The target is a GntR family transcriptional regulator from Microbacteriaceae.

Target sequence: MLIRLDYASSIGLAEQIAGAVRQSIRDGVLSAGEGLPAARALASVLGVNVHTVFRAYSLLRVAGVVEVRQGRGARVLPPPEELPKDVVDAIEALVRGAASRGVVRQQLIRYLEEMS

Starting antibody Fv, with heavy (HC) and light (LC) chains each numbered sequentially: VH: QVQLQQSDAELVKPGASVKISCKASGYTFTGYANHWAKQKPEQGLEWIGYIDLSRGKIKYNEKFKGKATLTADKSSSTAYMQLNSLTSEDSAVYFCKRSDYAHWGQGTTLTVSS VL: DIQMTQSPASLSVSVGETVTITCRASENNVFHGAWYQQKQGKSPQLLVYALVNLADGVPSRFSGSGSGTQYSLKINSLQSEDFGSYYCQHSYSSNRTFGGGTRLEIK

Every structure and binding outcome described here is computed, not measured.

## Step 1: HC 50 and LC 53

Glutamate in place of HC Tyr50, with glycine in place of LC Asn53, seems not to matter for predicted binding. Tyr50 hydrogen-bonds to the backbone of target Gly28, and Asn53 to that of target Arg72. Their replacements only graze the target, which suggests that neither bond is essential. The starting design stays.

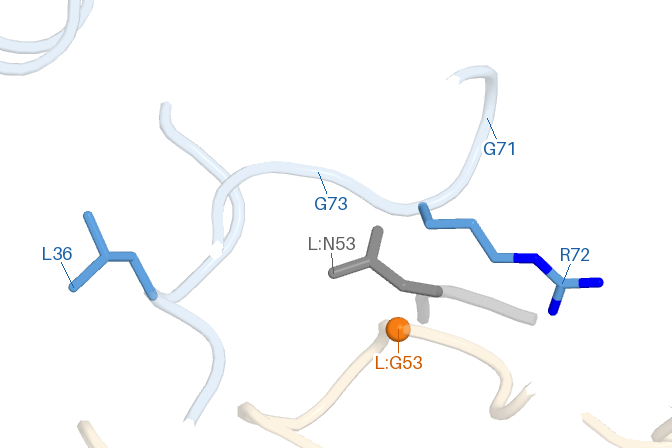
Glycine in place of LC Asn53 near target Arg72 and Gly73, with the old side chain gray, the new orange and the target blue. Only one of the repeated predictions is pictured each time, with dashes for its possible hydrogen bonds; some don't hold up in repeat predictions, and the text doesn't count them.

## Step 2: LC 56

With glutamine in place of LC Asp56, predicted affinity stays put. This CDR-L2 aspartate only brushes target Arg72, and glutamine makes no lasting contact. LC Asn53 also loses its backbone hydrogen bond, apparently at little cost. Asp56 is retained.

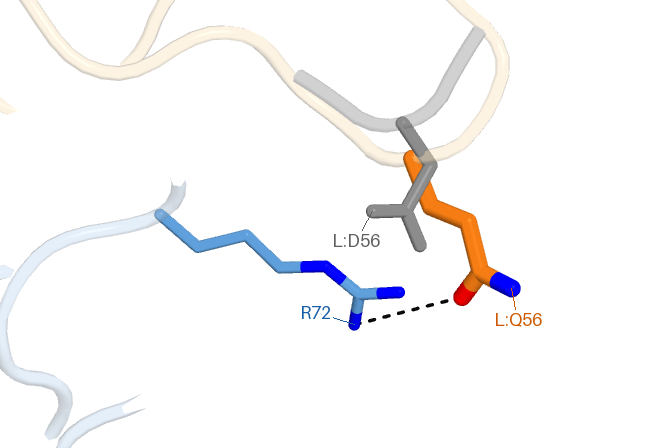
Glutamine in place of LC Asp56, with target Arg72.

## Step 3: HC 54 and HC 101

The binder receives leucine in place of HC Ser54 and asparagine in place of HC Tyr101. Its modelled grip is about the same. Leucine rests on target Pro79, which serine hardly reaches, while asparagine gives up the tyrosine's hydrogen bond and packing with target Glu34. Gain and loss may cancel; neither mutation is kept.

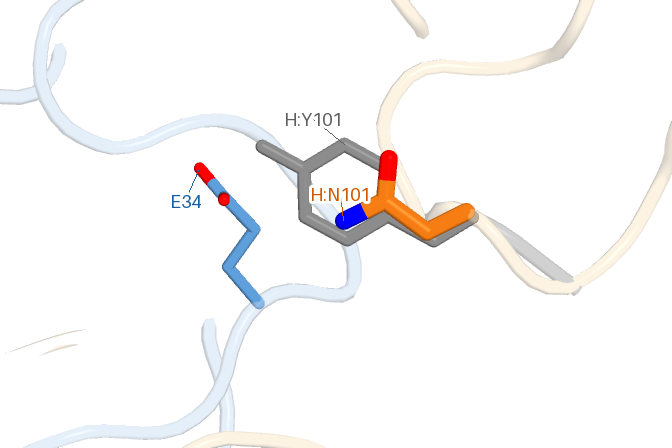
Asparagine in place of HC Tyr101 near target Glu34, with the old binder laid onto the new pose.

## Step 4: HC 33 and LC 53

Glutamine in place of HC Ala33, with aspartate in place of LC Asn53, appears to leave predicted binding unchanged. Glutamine reaches farther than alanine, hydrogen-bonding to target Ser31 and the Gly28 backbone. Aspartate, despite its complementary charge, loses most of the contact with target Arg72. Both are set aside.

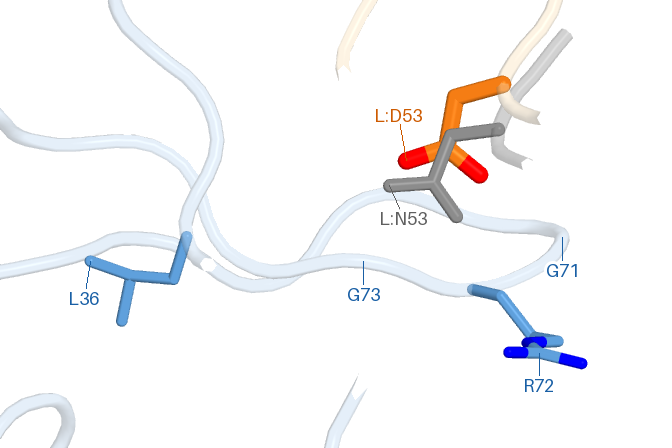
Aspartate in place of LC Asn53 near target Arg72 and Gly73.

## Step 5: HC 32 and HC 100

With phenylalanine in place of HC Tyr32 and tyrosine in place of HC Asp100, affinity is expected to fall. Tyr32 lies against target Ala32 and Pro78, and Asp100 against target Gly33. The variant cannot be placed reliably, so either the missing hydroxyl or the added bulk could be responsible. The pair is dropped.

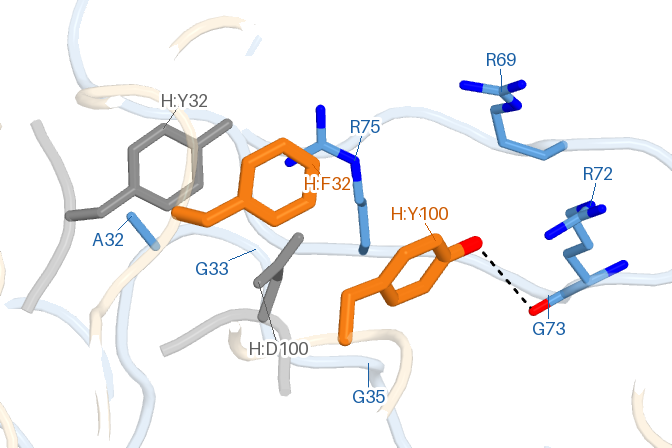
Phenylalanine in place of HC Tyr32 and tyrosine in place of HC Asp100, near target Ala32, Gly33 and Arg75.

## Step 6: LC 92

The binder is altered by methionine in place of LC Tyr92. Its computed hold is much as before. Methionine preserves this CDR-L3 position's contact with target Met1 and adds Leu30, so a flexible nonpolar chain seems to serve as well as the ring. Tyr92 remains.

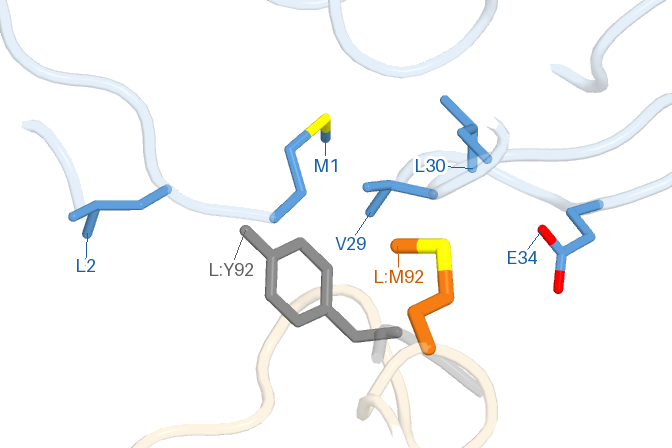
Methionine in place of LC Tyr92 near target Met1 and Leu30.

## Step 7: LC 31 and LC 94

Leucine in place of LC Phe31, with alanine in place of LC Ser94, seems to help predicted binding. In CDR-L1, phenylalanine covers target Pro37, Leu42 and Val45, whereas leucine settles on Ala41 and Val45. Position 94 has no stable contact either way. Leucine may fit this nonpolar helical patch better, though its effect is not isolated. Both mutations enter the best design so far.

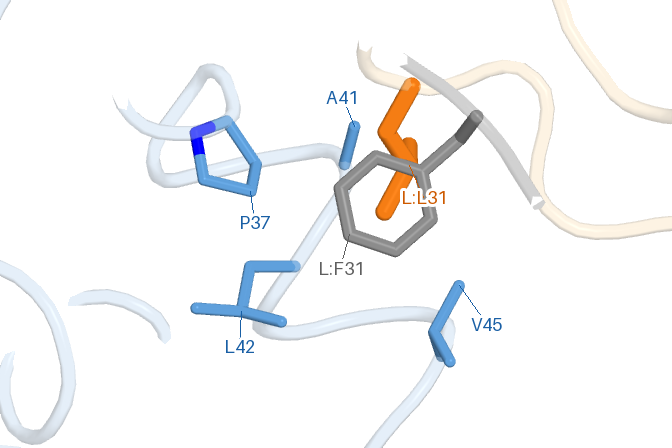
Leucine in place of LC Phe31 near target Pro37, Ala41, Leu42 and Val45.

## Step 8: HC 54 and LC 30

With tyrosine in place of HC Ser54 and isoleucine in place of LC Val30, predicted affinity rises. Tyrosine extends from CDR-H2 onto target Pro79 and Glu82, while position 30 stays clear of the target. Aromatic rings pack well against proline, making tyrosine a plausible but unproven source of the gain. Both are carried forward.

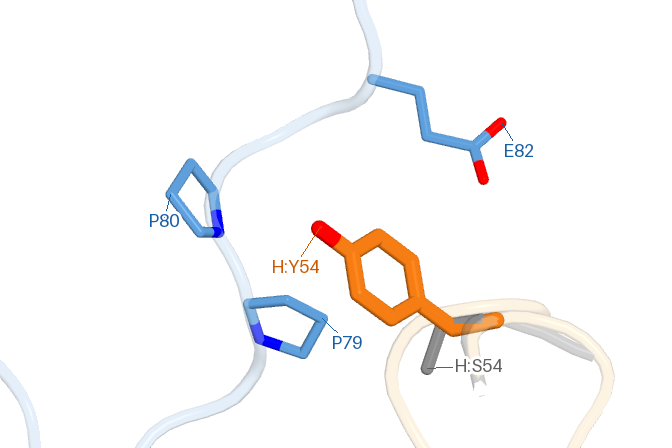
Tyrosine in place of HC Ser54 near target Pro79, Pro80 and Glu82.

## Step 9: LC 53

The binder takes serine in place of LC Asn53. Its modelled grip loosens. Asparagine now simply leans on target Arg72; serine does so too and adds a backbone hydrogen bond. LC His32 loses contact with target Pro37, but the contacts give no clear explanation. Asn53 stays.

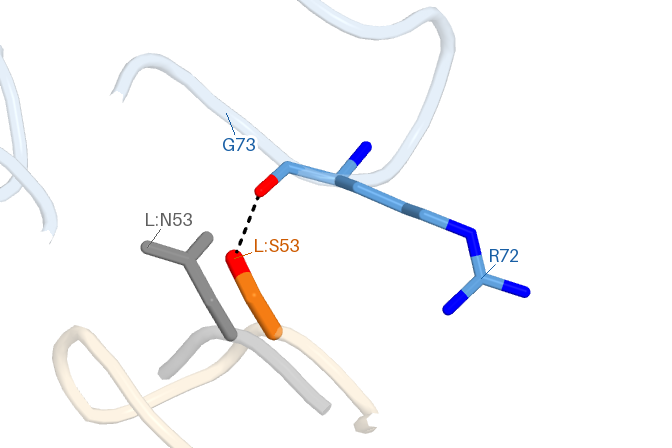
Serine in place of LC Asn53 near target Arg72 and Gly73.

## Step 10: HC 32 and LC 53

Glutamate in place of HC Tyr32, with arginine in place of LC Asn53, seems to hurt predicted binding badly. No dependable pose emerges. Glutamate brings charge to the nonpolar target Ala32 and Pro78, and arginine brings like charge toward target Arg72. Either could be costly, and both are discarded.

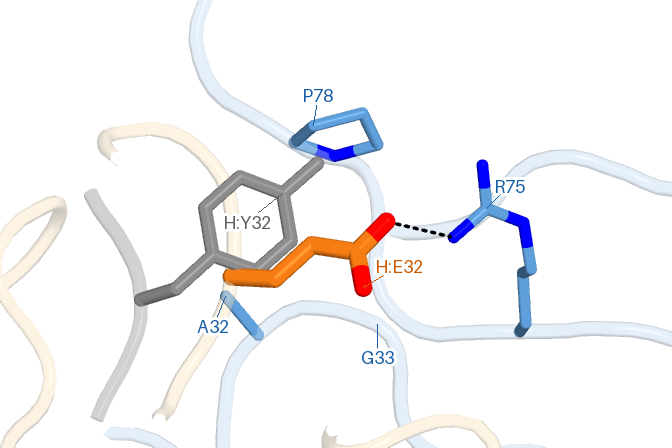
Glutamate in place of HC Tyr32 near target Ala32 and Pro78.

## Step 11: LC 92

With aspartate in place of LC Tyr92, affinity is expected to hold steady. In the best design so far, tyrosine touches target Val29, whereas aspartate makes no lasting contact. That packing evidently contributes little. The mutation is not adopted.

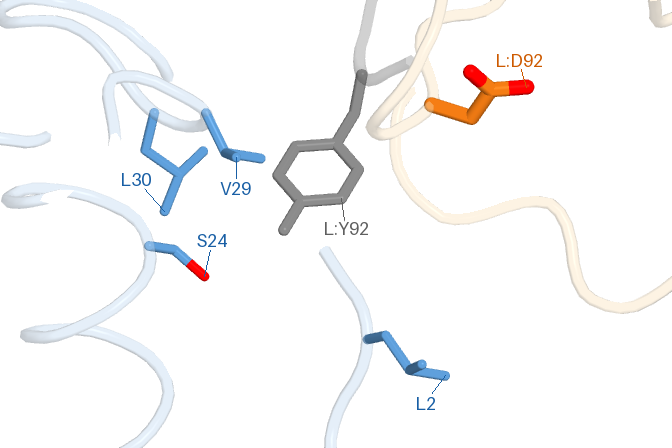
Aspartate in place of LC Tyr92 near target Val29 and Leu30.

## Step 12: HC 57 and LC 92

The binder gets arginine in place of HC Lys57 and leucine in place of LC Tyr92. Its computed hold is about the same. Arginine keeps the contact with target Asp27 and hydrogen-bonds to the Arg26 backbone, while HC Arg55 loses its bond to target Ile25. Leucine spreads from target Val29 onto Met1 and Leu30. Neither mutation is kept.

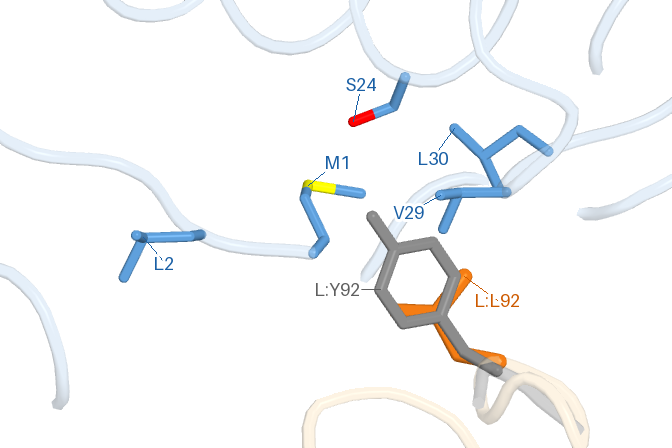
Leucine in place of LC Tyr92 near target Met1, Val29 and Leu30.

## Step 13: HC 32

Arginine in place of HC Tyr32 appears to damage predicted binding severely, and no reliable pose is found. Here the mutation stands alone, so this CDR-H1 position clearly matters in the model. A flexible, charged chain is probably a poor substitute for a ring against target Ala32 and Pro78. Tyr32 is retained.

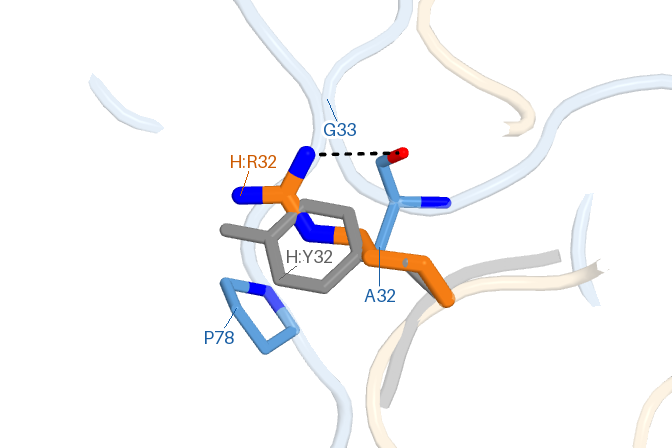
Arginine in place of HC Tyr32 near target Ala32, Gly33 and Pro78.

## Step 14: LC 29 and LC 56

With serine in place of LC Asn29 and leucine in place of LC Asp56, predicted affinity decreases. Asn29 rests on target Val45, and Asp56, unlike in step 2, now forms a salt bridge with target Arg69. Both contacts vanish, and either loss could account for the decline. The pair is dropped.

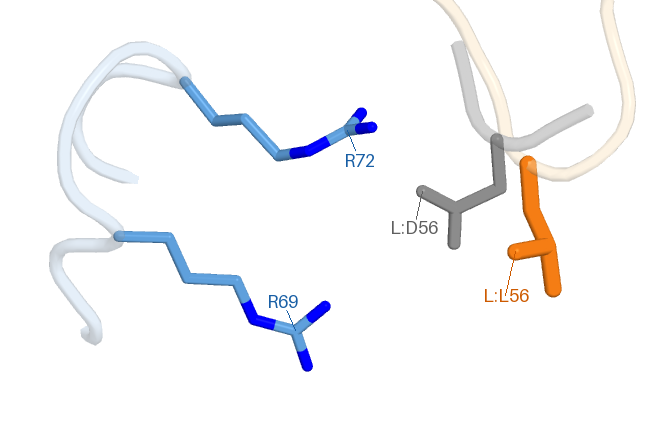
Leucine in place of LC Asp56, with target Arg69 and Arg72.

## Step 15: LC 29

The binder is altered by isoleucine in place of LC Asn29. Its modelled grip weakens. Although more hydrophobic, isoleucine fails to keep the contact with target Val45, and LC Asn53 slips off target Arg72. Asparagine may support the shape of CDR-L1, and it stays.

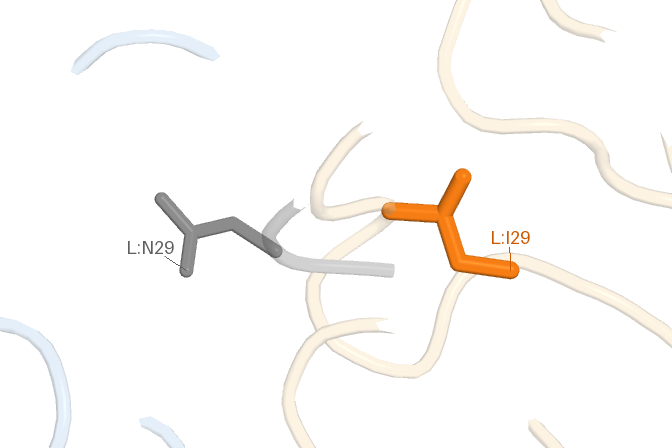
Isoleucine in place of LC Asn29, with the old binder laid onto the new pose and no target residue near enough to draw.

## Step 16: LC 29 and LC 31

Aspartate in place of LC Asn29, with glutamate in place of LC Leu31, seems to cut predicted binding sharply. The original pair covers target Pro37, Ala41 and Val45; the variant has no trustworthy pose. Burying carboxylates on this nonpolar patch would probably strip their water without compensation. Both are discarded.

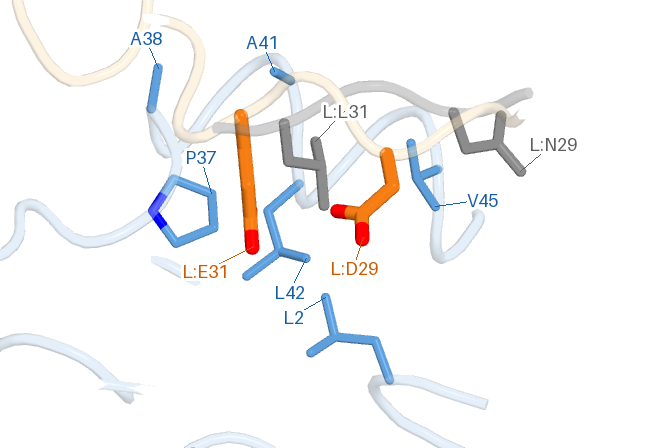
Aspartate in place of LC Asn29 and glutamate in place of LC Leu31, laid onto the earlier pose near target Pro37, Ala41 and Val45.

## Step 17: LC 29 and LC 31

With methionine in place of LC Asn29 and tyrosine in place of LC Leu31, affinity is expected to drop. Methionine loses target Val45, although LC Ile30 picks it up. Tyrosine leaves leucine's patch to pack against target Met1 and hydrogen-bond to its backbone, perhaps a poor exchange. Neither is adopted.

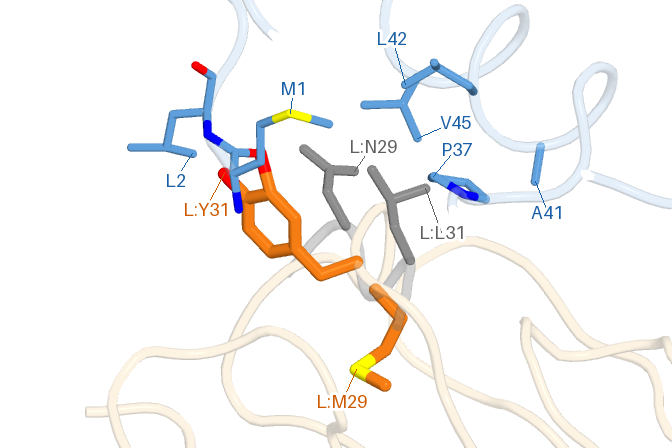
Methionine in place of LC Asn29 and tyrosine in place of LC Leu31, near target Met1, Pro37 and Val45.

## Step 18: HC 57

The binder receives isoleucine in place of HC Lys57. Its computed grip tightens. Both side chains lie against target Asp27, and LC Arg96 loses a hydrogen bond to the target Val29 backbone, so the contacts do not explain the gain. Lysine makes no salt bridge here, and a less flexible, uncharged chain may be cheaper to pack. Ile57 is kept.

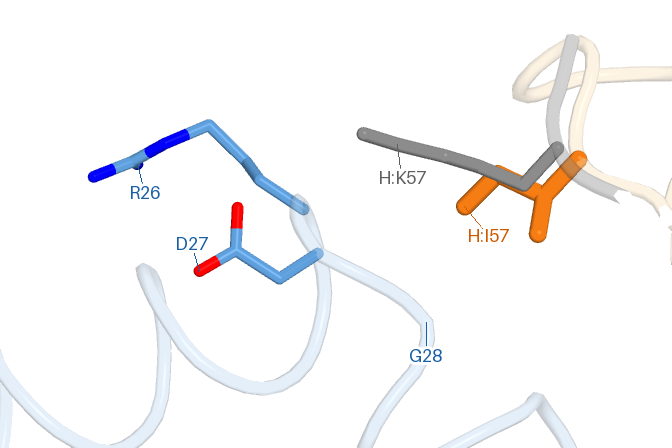
Isoleucine in place of HC Lys57 near target Arg26, Asp27 and Gly28.

## What the predictions favor

The best design overall carries HC Tyr54 and Ile57 with LC Ile30, Leu31 and Ala94. It is predicted to bind far better than the starting design, with moderate confidence in the modelled interface.

Final sequence: VH: QVQLQQSDAELVKPGASVKISCKASGYTFTGYANHWAKQKPEQGLEWIGYIDLYRGIIKYNEKFKGKATLTADKSSSTAYMQLNSLTSEDSAVYFCKRSDYAHWGQGTTLTVSS VL: DIQMTQSPASLSVSVGETVTITCRASENNILHGAWYQQKQGKSPQLLVYALVNLADGVPSRFSGSGSGTQYSLKINSLQSEDFGSYYCQHSYSANRTFGGGTRLEIK

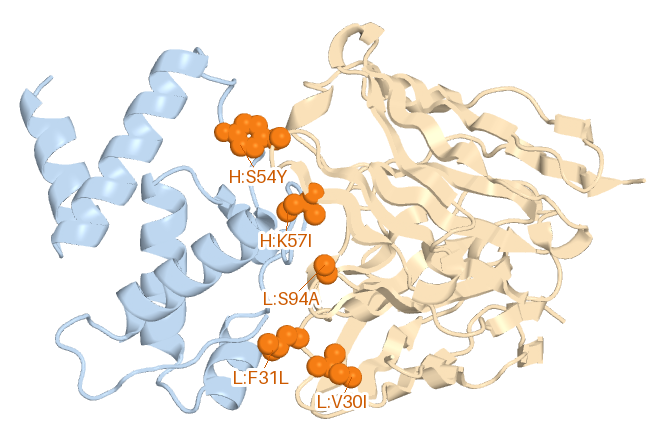
The final complex, with the target pale blue, the binder pale orange and the mutated side chains as orange spheres.

The predictions favor close packing on the target's nonpolar patches: tyrosine at HC 32 against Ala32 and Pro78, leucine at LC 31 against the Pro37 to Val45 region, and asparagine at LC 29 beside Val45. HC 57 prefers isoleucine to lysine against target Asp27, and HC 54 accommodates tyrosine over target Pro79. Support for Leu31 and Tyr54 comes from paired mutations.

Complementary charges complete the modelled interface: LC Arg96 meets target Glu34, LC Asp56 meets target Arg69 and Arg72, and HC Lys74 meets target Glu82. Asparagine is preferred to serine at LC 53, while LC 92 tolerates varied chemistry.

The predictions argue against charge at HC 32, acidic residues together at LC 29 and 31, and replacing LC Asn29. They also warn against assuming that an added hydrogen bond improves a design.